# A minibinder against plant dUTPase

The starting design is a 68-residue minibinder, two helices joined by a loop, set against a land plant deoxyuridine 5'-triphosphate nucleotidohydrolase (dUTPase).

Target: MAQQEVANNSPEIKEPATKVPKLHQNDGVAEIISFFKVKKLSEKAVLPSRGSPLSAGYDLSSATETKVPARGKALIPTDLSIAVPEGTYARIAPRSGLAWKHSIDVGAGVIDADYRGPVGVILFNHSDVDFEVKEGDRIAQLIIEKIITPDVVEVEDVDATVRGSGGFGSTGV

Starting design: RSEEEIEAEIEAAYEAHMEEWREMKAEFMAKHGITSDSDLSDELYREFMALVNRLFRKLERRIAAVRQ

Folding the sequences together gives this model.
């Protein structure tokens, strides 16, 4: 029996961005949505960076030295203010290196495109030992995701899917 | 809803998440016979991180619902 999960197609270019005013390959020419703008709010802030060209997330670093208590949580400042492109939002996600070895997790942090306040990271410490955070430590990652926010339309019934109920297709199994 | 009620609901969501996270790691360790925080194979590590990310997205939805 094959998997019954609706598969997501690869993130291919599905609809044209050909409406952009100018399609040329000038290096450094940016459309208004192509930059991730970051302001450092103190000298202790570290600009977000990707660990590799294929990383989905940008490392976020602590702007302070502190502890996350055993079995507790702490709000860690990054001393960053950010502006993500229109049509996107930012979210804070777990950094893989900390989760297994130290049982460090992050609190949800959706950053709407219009938020300009300081970015903070909530760390949860699920272990029985205090977790030390040093200034500059990478503590989470930030992921910028495309979104759409269409108007809500009430319908009498929703369209059938290939998955259907209890099987494959709208006529089910 | 007052700001105090919103904050209390957010704290409750965090507390529930923390319990679920610890339970998830304990179950993962039991399922794979792991008794310490030793290094995982690449496959097990990816499996663990998929569980971590699933709980994180659940938390995100909870927080968004509170702030409506």
């Amino acid at each position: 029996m094959a998997q019954q999960e609706v598969a997501n197609n690869s993130p291919e270019i599905k609809e044209p961005a050909t409406k952009v005013p100018k399609l040329h390959q000038n290096d450094g020419v940016a459309e208004i949505i192509s930059f991730f703008k970051v302001k450092k709010l103190s000298e202790k802030a570290v600009l977000p960076s990707r660990g590799s060209p294929l990383s989905a997330g940008y490392d976020l670093s602590s702007a302070t030295e502190t502890k996350v208590p055993a079995r507790g949580k702490a709000l860690i400042p990054t001393d960053l203010s950010i502006a993500v492109p229109e049509g996107t939002y930012a979210r804070i996600a777990p950094r893989s290196g900390l989760a297994w070895k130290h049982s460090i997790d992050v609190g949800a942090g959706v950053i709407d495109a219009d938020y300009r306040g300081p970015v903070g990271v909530i760390l949860f410490n699920h272990s029985d030992v205090d977790f030390e955070v040093k200034e500059g430590d990478r503590i989470a990652q930030l992921i910028i995701e495309k979104i759409i926010t269409p108007d809500v339309v009430e319908v009498e019934d929703v369209d059938a899917t290939v998955r259907g109920s209890g099987g494959f297709g709208s006529t089910g199994v | 809803r007052s700001e105090e009620e919103i904050e209390a609901e957010i704290e409750a969501a965090y507390e529930a998440h923390m319990e679920e996270w610890r339970e998830m790691k304990a179950e993962f360790m039991a399922k794979h016979g792991i008794t310490s925080d030793s290094d995982l194979s690449d496959e097990l590590y990816r499996e663990f991180m998929a569980l971590v990310n699933r709980l994180f997205r659940k938390l995100e939805r909870r927080i968004a619902a509170v702030r409506q």

Helix 1 lies along target F124 and H126, helix 2 crosses target P94 and A108, and both join the loop in surrounding target W100. Every structure and binding outcome here is computed, not measured. Each mutant is built on the running best and compared with it.

## Around target W100 and S103

Q: Binder L40, in the loop, rests against target W100. If we introduce L40S, should we expect improvement?

A: No, expect no meaningful change. Serine makes no lasting contact, and binder M29 also leaves target W100, so these contacts seem dispensable. The starting design stays.

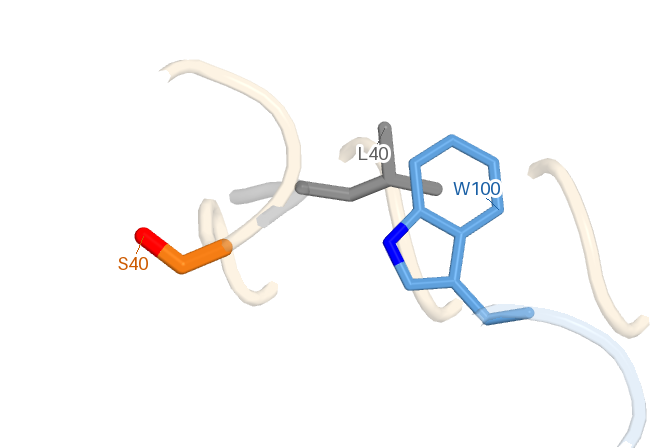
L40S beside target W100, with the old side chain gray, the new one orange and target residues blue. These views use one predicted model apiece and draw its polar contacts as dashes; some don't hold up in repeat predictions, and the text doesn't count them.

Q: Binder D37 grazes target W100 and K101, while binder F48 packs against target A99 and W100. What happens to binding with D37S/F48Y?

A: It is predicted to weaken, and the mutant cannot be placed reliably. An added hydroxyl may suit this nonpolar patch poorly, but either mutation could be responsible.

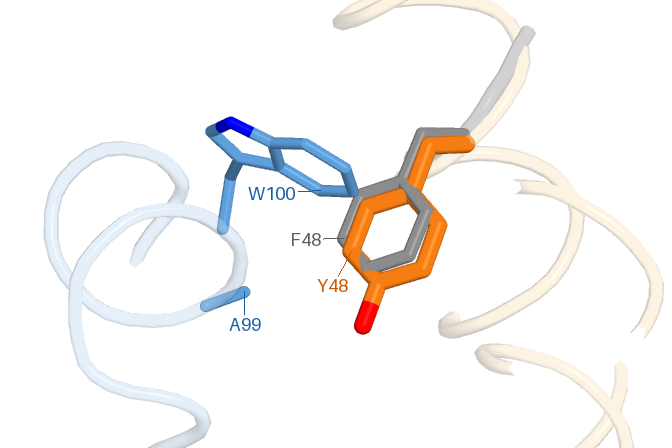
F48Y, overlaid on the earlier design's pose, with target A99 and W100.

Q: Binder W21 lies against target A99, S103, D105 and H126, and binder E60 forms a salt bridge with target R91 and touches target A108. Is the binder improved by W21F/E60V?

A: It appears not; predicted binding worsens, with no dependable pose. Both the smaller ring and the lost charge could contribute.

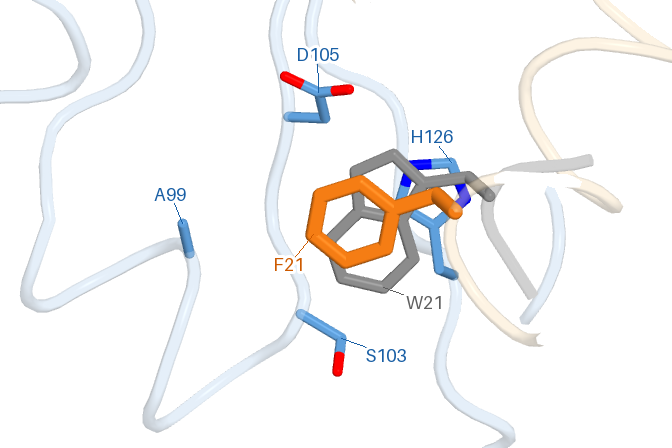
W21F with target A99, S103, D105 and H126.

## The helices, from target H126 to A99

Q: Binder M18, on helix 1, contacts target G72, F124 and H126. If we introduce M18A, should we expect improvement?

A: Yes, a large improvement is expected, and this becomes the running best. Alanine only brushes target H126. Binder Y14 and F56 now reach target G107, and binder D37 gains a backbone hydrogen bond to target W100, although binder Y45 leaves target S96. Removing bulk probably lets the helices settle better.

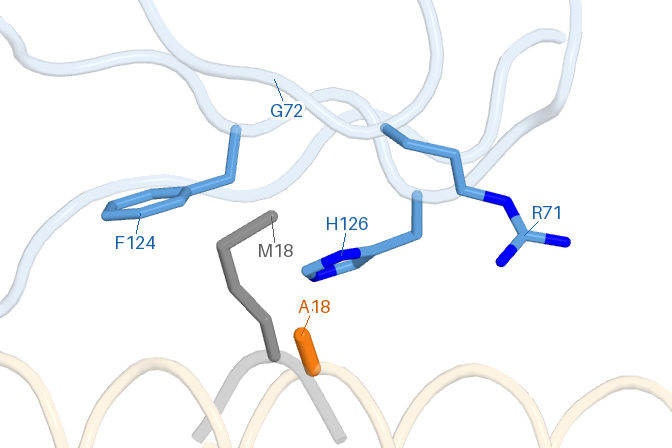
M18A with target R71, G72, F124 and H126.

Q: Binder W21 now packs against target A99, S103 and H126. What happens to binding with W21Y?

A: It is predicted to get much weaker, and no trustworthy pose emerges. Tyrosine is aromatic but probably cannot fill the space as the broader indole does.

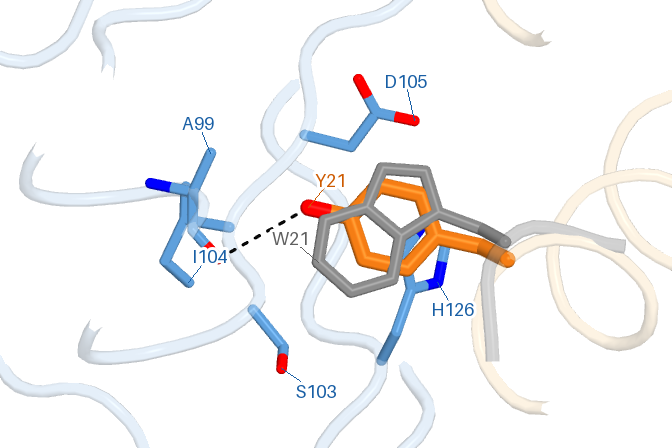
W21Y with target A99, S103, I104, D105 and H126.

Q: Binder A18 just grazes target H126. Is the binder improved by A18I?

A: It appears not; modelled binding worsens. Isoleucine packs against target F124 and H126, but binder W21 loses target A99. Like methionine, it may prop helix 1 away from a better fit.

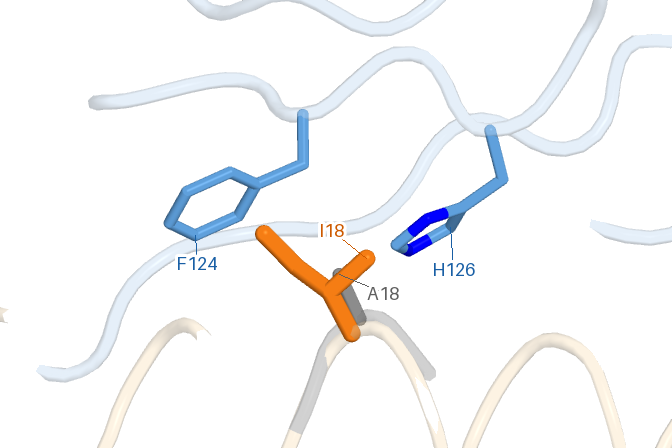
A18I with target F124 and H126.

Q: Besides binder A18 near target H126, consider binder S38, whose backbone hydrogen-bonds to target W100. If we introduce A18V/S38D, should we expect improvement?

A: No, expect a steep decline. Valine contacts target H126 and the backbone bond survives, but binder V52 and F56 leave target P94. Bulk at position 18 may again interfere, though the added charge could matter too.

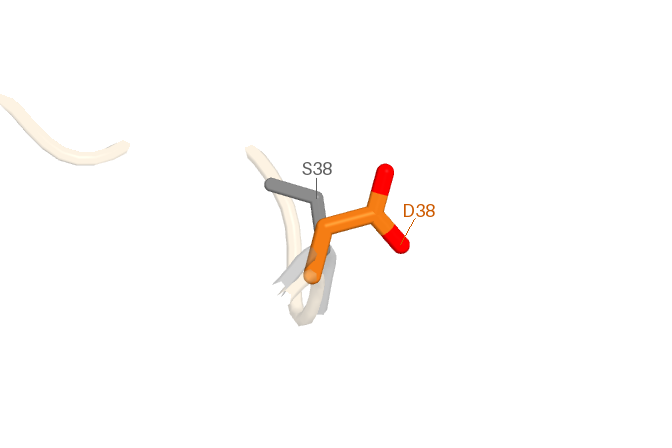
S38D, with no target residue near enough to draw.

Q: Binder F48, on helix 2, covers target A99 and W100. What happens to binding with F48I?

A: It is predicted to weaken. Isoleucine keeps only target W100, and binder F56 loses target A93 and P94. The flat ring seems to span this patch better than a shorter, branched side chain.

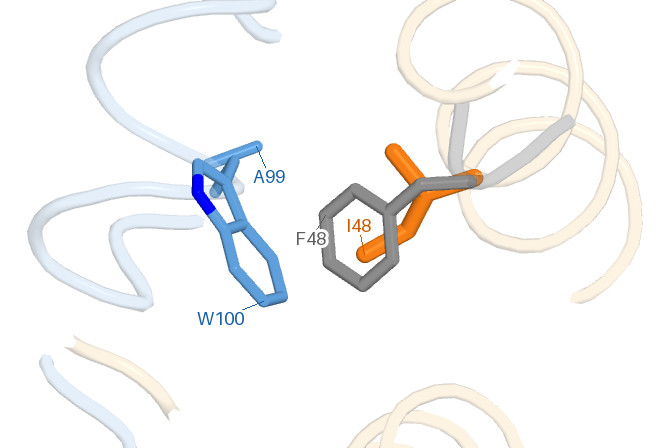
F48I with target A99 and W100.

Q: Binder R22 packs against target R71 and H126, close to the former's like charge. Is the binder improved by R22Y?

A: It appears not; predicted binding worsens sharply. Tyrosine keeps target R71 but loses target H126, and binder F56 leaves target A93 and P94. Arginine's flexible reach may outweigh any repulsion.

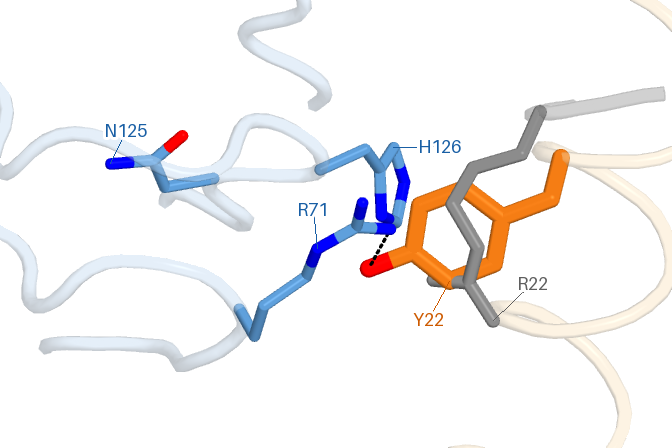
R22Y with target R71, N125 and H126.

## The connecting loop

Q: Binder S36 makes only glancing contact with target W100. If we introduce S36N, should we expect improvement?

A: Yes, improvement is expected, and S36N joins M18A in the running best. Asparagine is just as peripheral. Binder Y45 regains target S96, while other packing, including binder V52 against target P94, disappears. The contacts do not explain the gain.

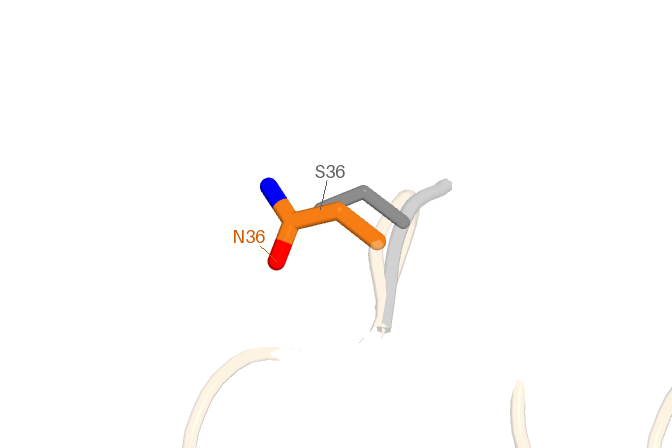
S36N, with no target residue near enough to draw.

Q: Binder D37 sits at the fringe of target W100 and K101. What happens to binding with D37L?

A: It is predicted to get much weaker, with no reliable placement. So little contact hardly accounts for that; aspartate may help shape the loop or complement the nearby lysine's charge.

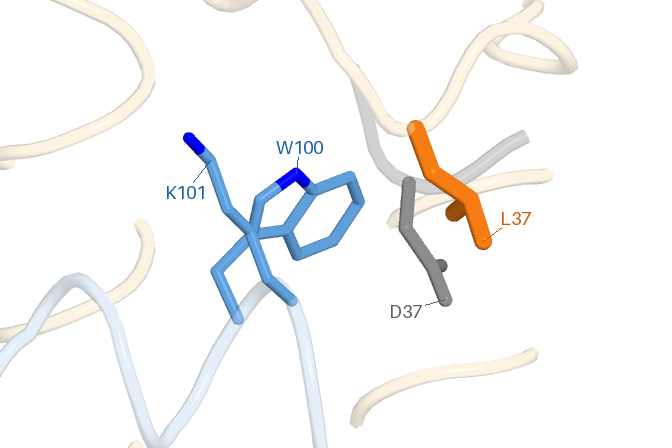
D37L with target W100 and K101.

Q: Binder N36 scarcely meets target W100. Is the binder improved by N36L?

A: It appears not; computed binding worsens. Leucine packs against target W100 and makes a backbone hydrogen bond to target K101. However, binder S38 loses its bond to target W100, and binder D39 its salt bridge with target K101. The new packing may pull the loop out of position.

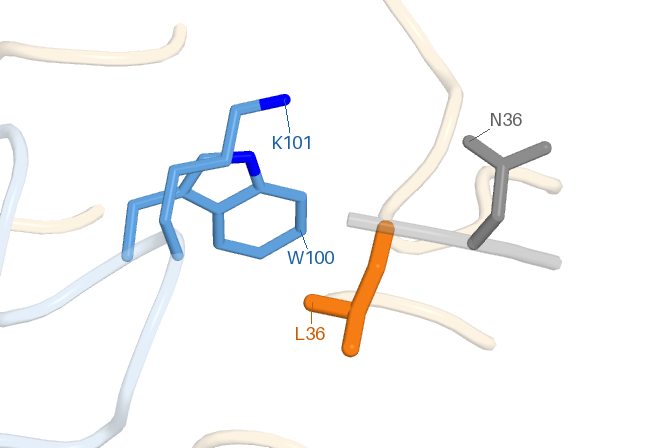
N36L with target W100 and K101.

## Helix 2 and its neighbors

Q: Binder Y45 lies against target S96, G97 and W100, while binder V66 has no consistent target contact. If we introduce Y45M/V66A, should we expect improvement?

A: Yes, improvement is expected, and both mutations enter the running best. Methionine keeps target S96 and W100, and alanine stays clear of the target. A flexible side chain may fit better at 45, or alanine may stabilize the helix; their effects cannot be separated.

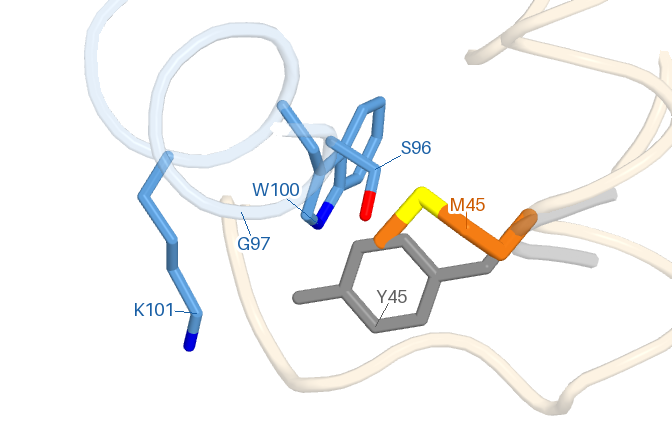
Y45M with target S96, G97, W100 and K101.

Q: Binder M29 touches target W100, and binder F56 covers target V106, G107 and A108. What happens to binding with M29L/F56N?

A: It is predicted to weaken. Leucine keeps target W100. Asparagine trades the ring's packing for a hydrogen bond to target D105, and binder Y14 loses its bond to the backbone of target A108. Lost nonpolar cover is a plausible cause, though neither mutation is tested alone.

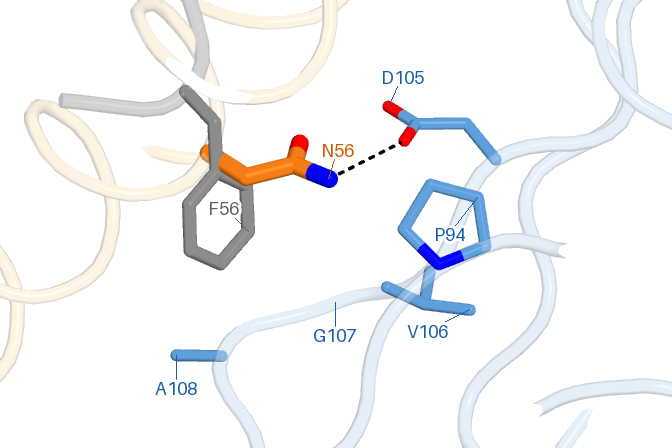
F56N with target P94, D105, V106, G107 and A108.

## Helix 1 along target W100 to D105

Q: Binder K25 packs against target W100 and hydrogen-bonds to its backbone and to target S103. Is the binder improved by K25W?

A: It appears not; predicted binding worsens greatly, and the pose becomes uncertain. A rigid indole probably cannot replace a slender chain whose amine reaches both partners.

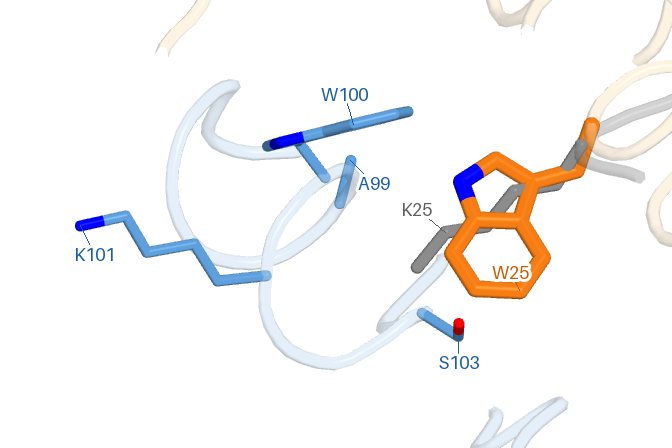
K25W with target A99, W100, K101 and S103.

Q: Binder W21 still spans target A99, S103 and H126. If we introduce W21A, should we expect improvement?

A: No, expect a large decline. Alanine retains only target H126. Together with the tyrosine result, this suggests that the site needs the whole indole.

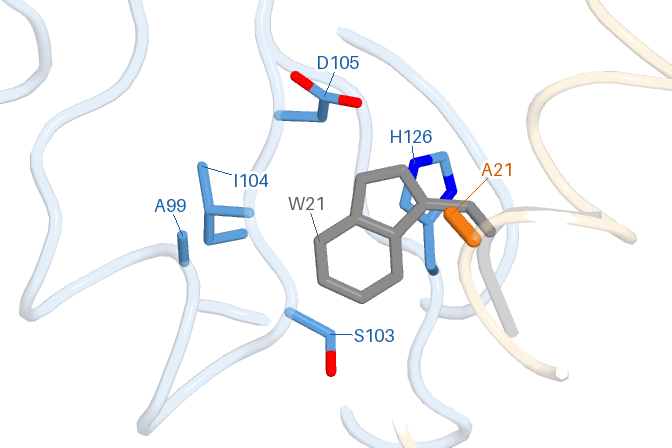
W21A with target A99, S103, I104, D105 and H126.

Q: Binder H17 hydrogen-bonds to target D105. What happens to binding with H17K?

A: Nothing really; the prediction is roughly unchanged, so H17 stays. Lysine forms a salt bridge with target D105, while binder F56 loses target V106 and G107. Gains and losses may cancel.

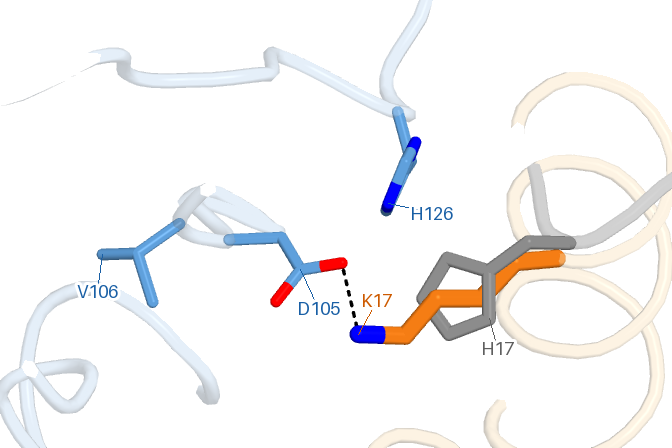
H17K with target D105, V106 and H126.

## What this target wants

The overall best design carries M18A/S36N/Y45M/V66A. It is predicted to bind far better than the start, with a confidently modelled interface.

Final design: RSEEEIEAEIEAAYEAHAEEWREMKAEFMAKHGITNDSDLSDELMREFMALVNRLFRKLERRIAAARQ

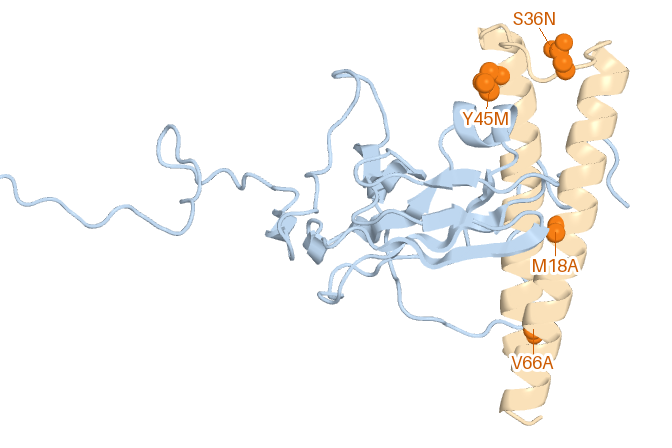
The final complex, with the target pale blue, the binder pale orange and side chains that differ from the start as orange spheres.

On binder helix 1, the predictions favor tryptophan at 21 across target A99, S103 and H126, lysine at 25 bonding to target W100 and S103, and arginine at 22 beside target H126. Position 18 does best with a small alanine, while histidine or lysine at 17 can partner target D105.

On helix 2, they favor phenylalanine at 48 over target A99 and W100. Phenylalanine at 56 and methionine at 45 also look suitable, on evidence from paired mutations only. In the loop, they favor polar N36 and D37, with binder D39 pairing with target K101, while L40 seems replaceable.

The predictions argue against bulk at binder position 18, smaller side chains at 21, tyrosine at 22, tryptophan at 25, and leucine at 36 or 37. Added contact at one position is a poor guide when it displaces contacts elsewhere.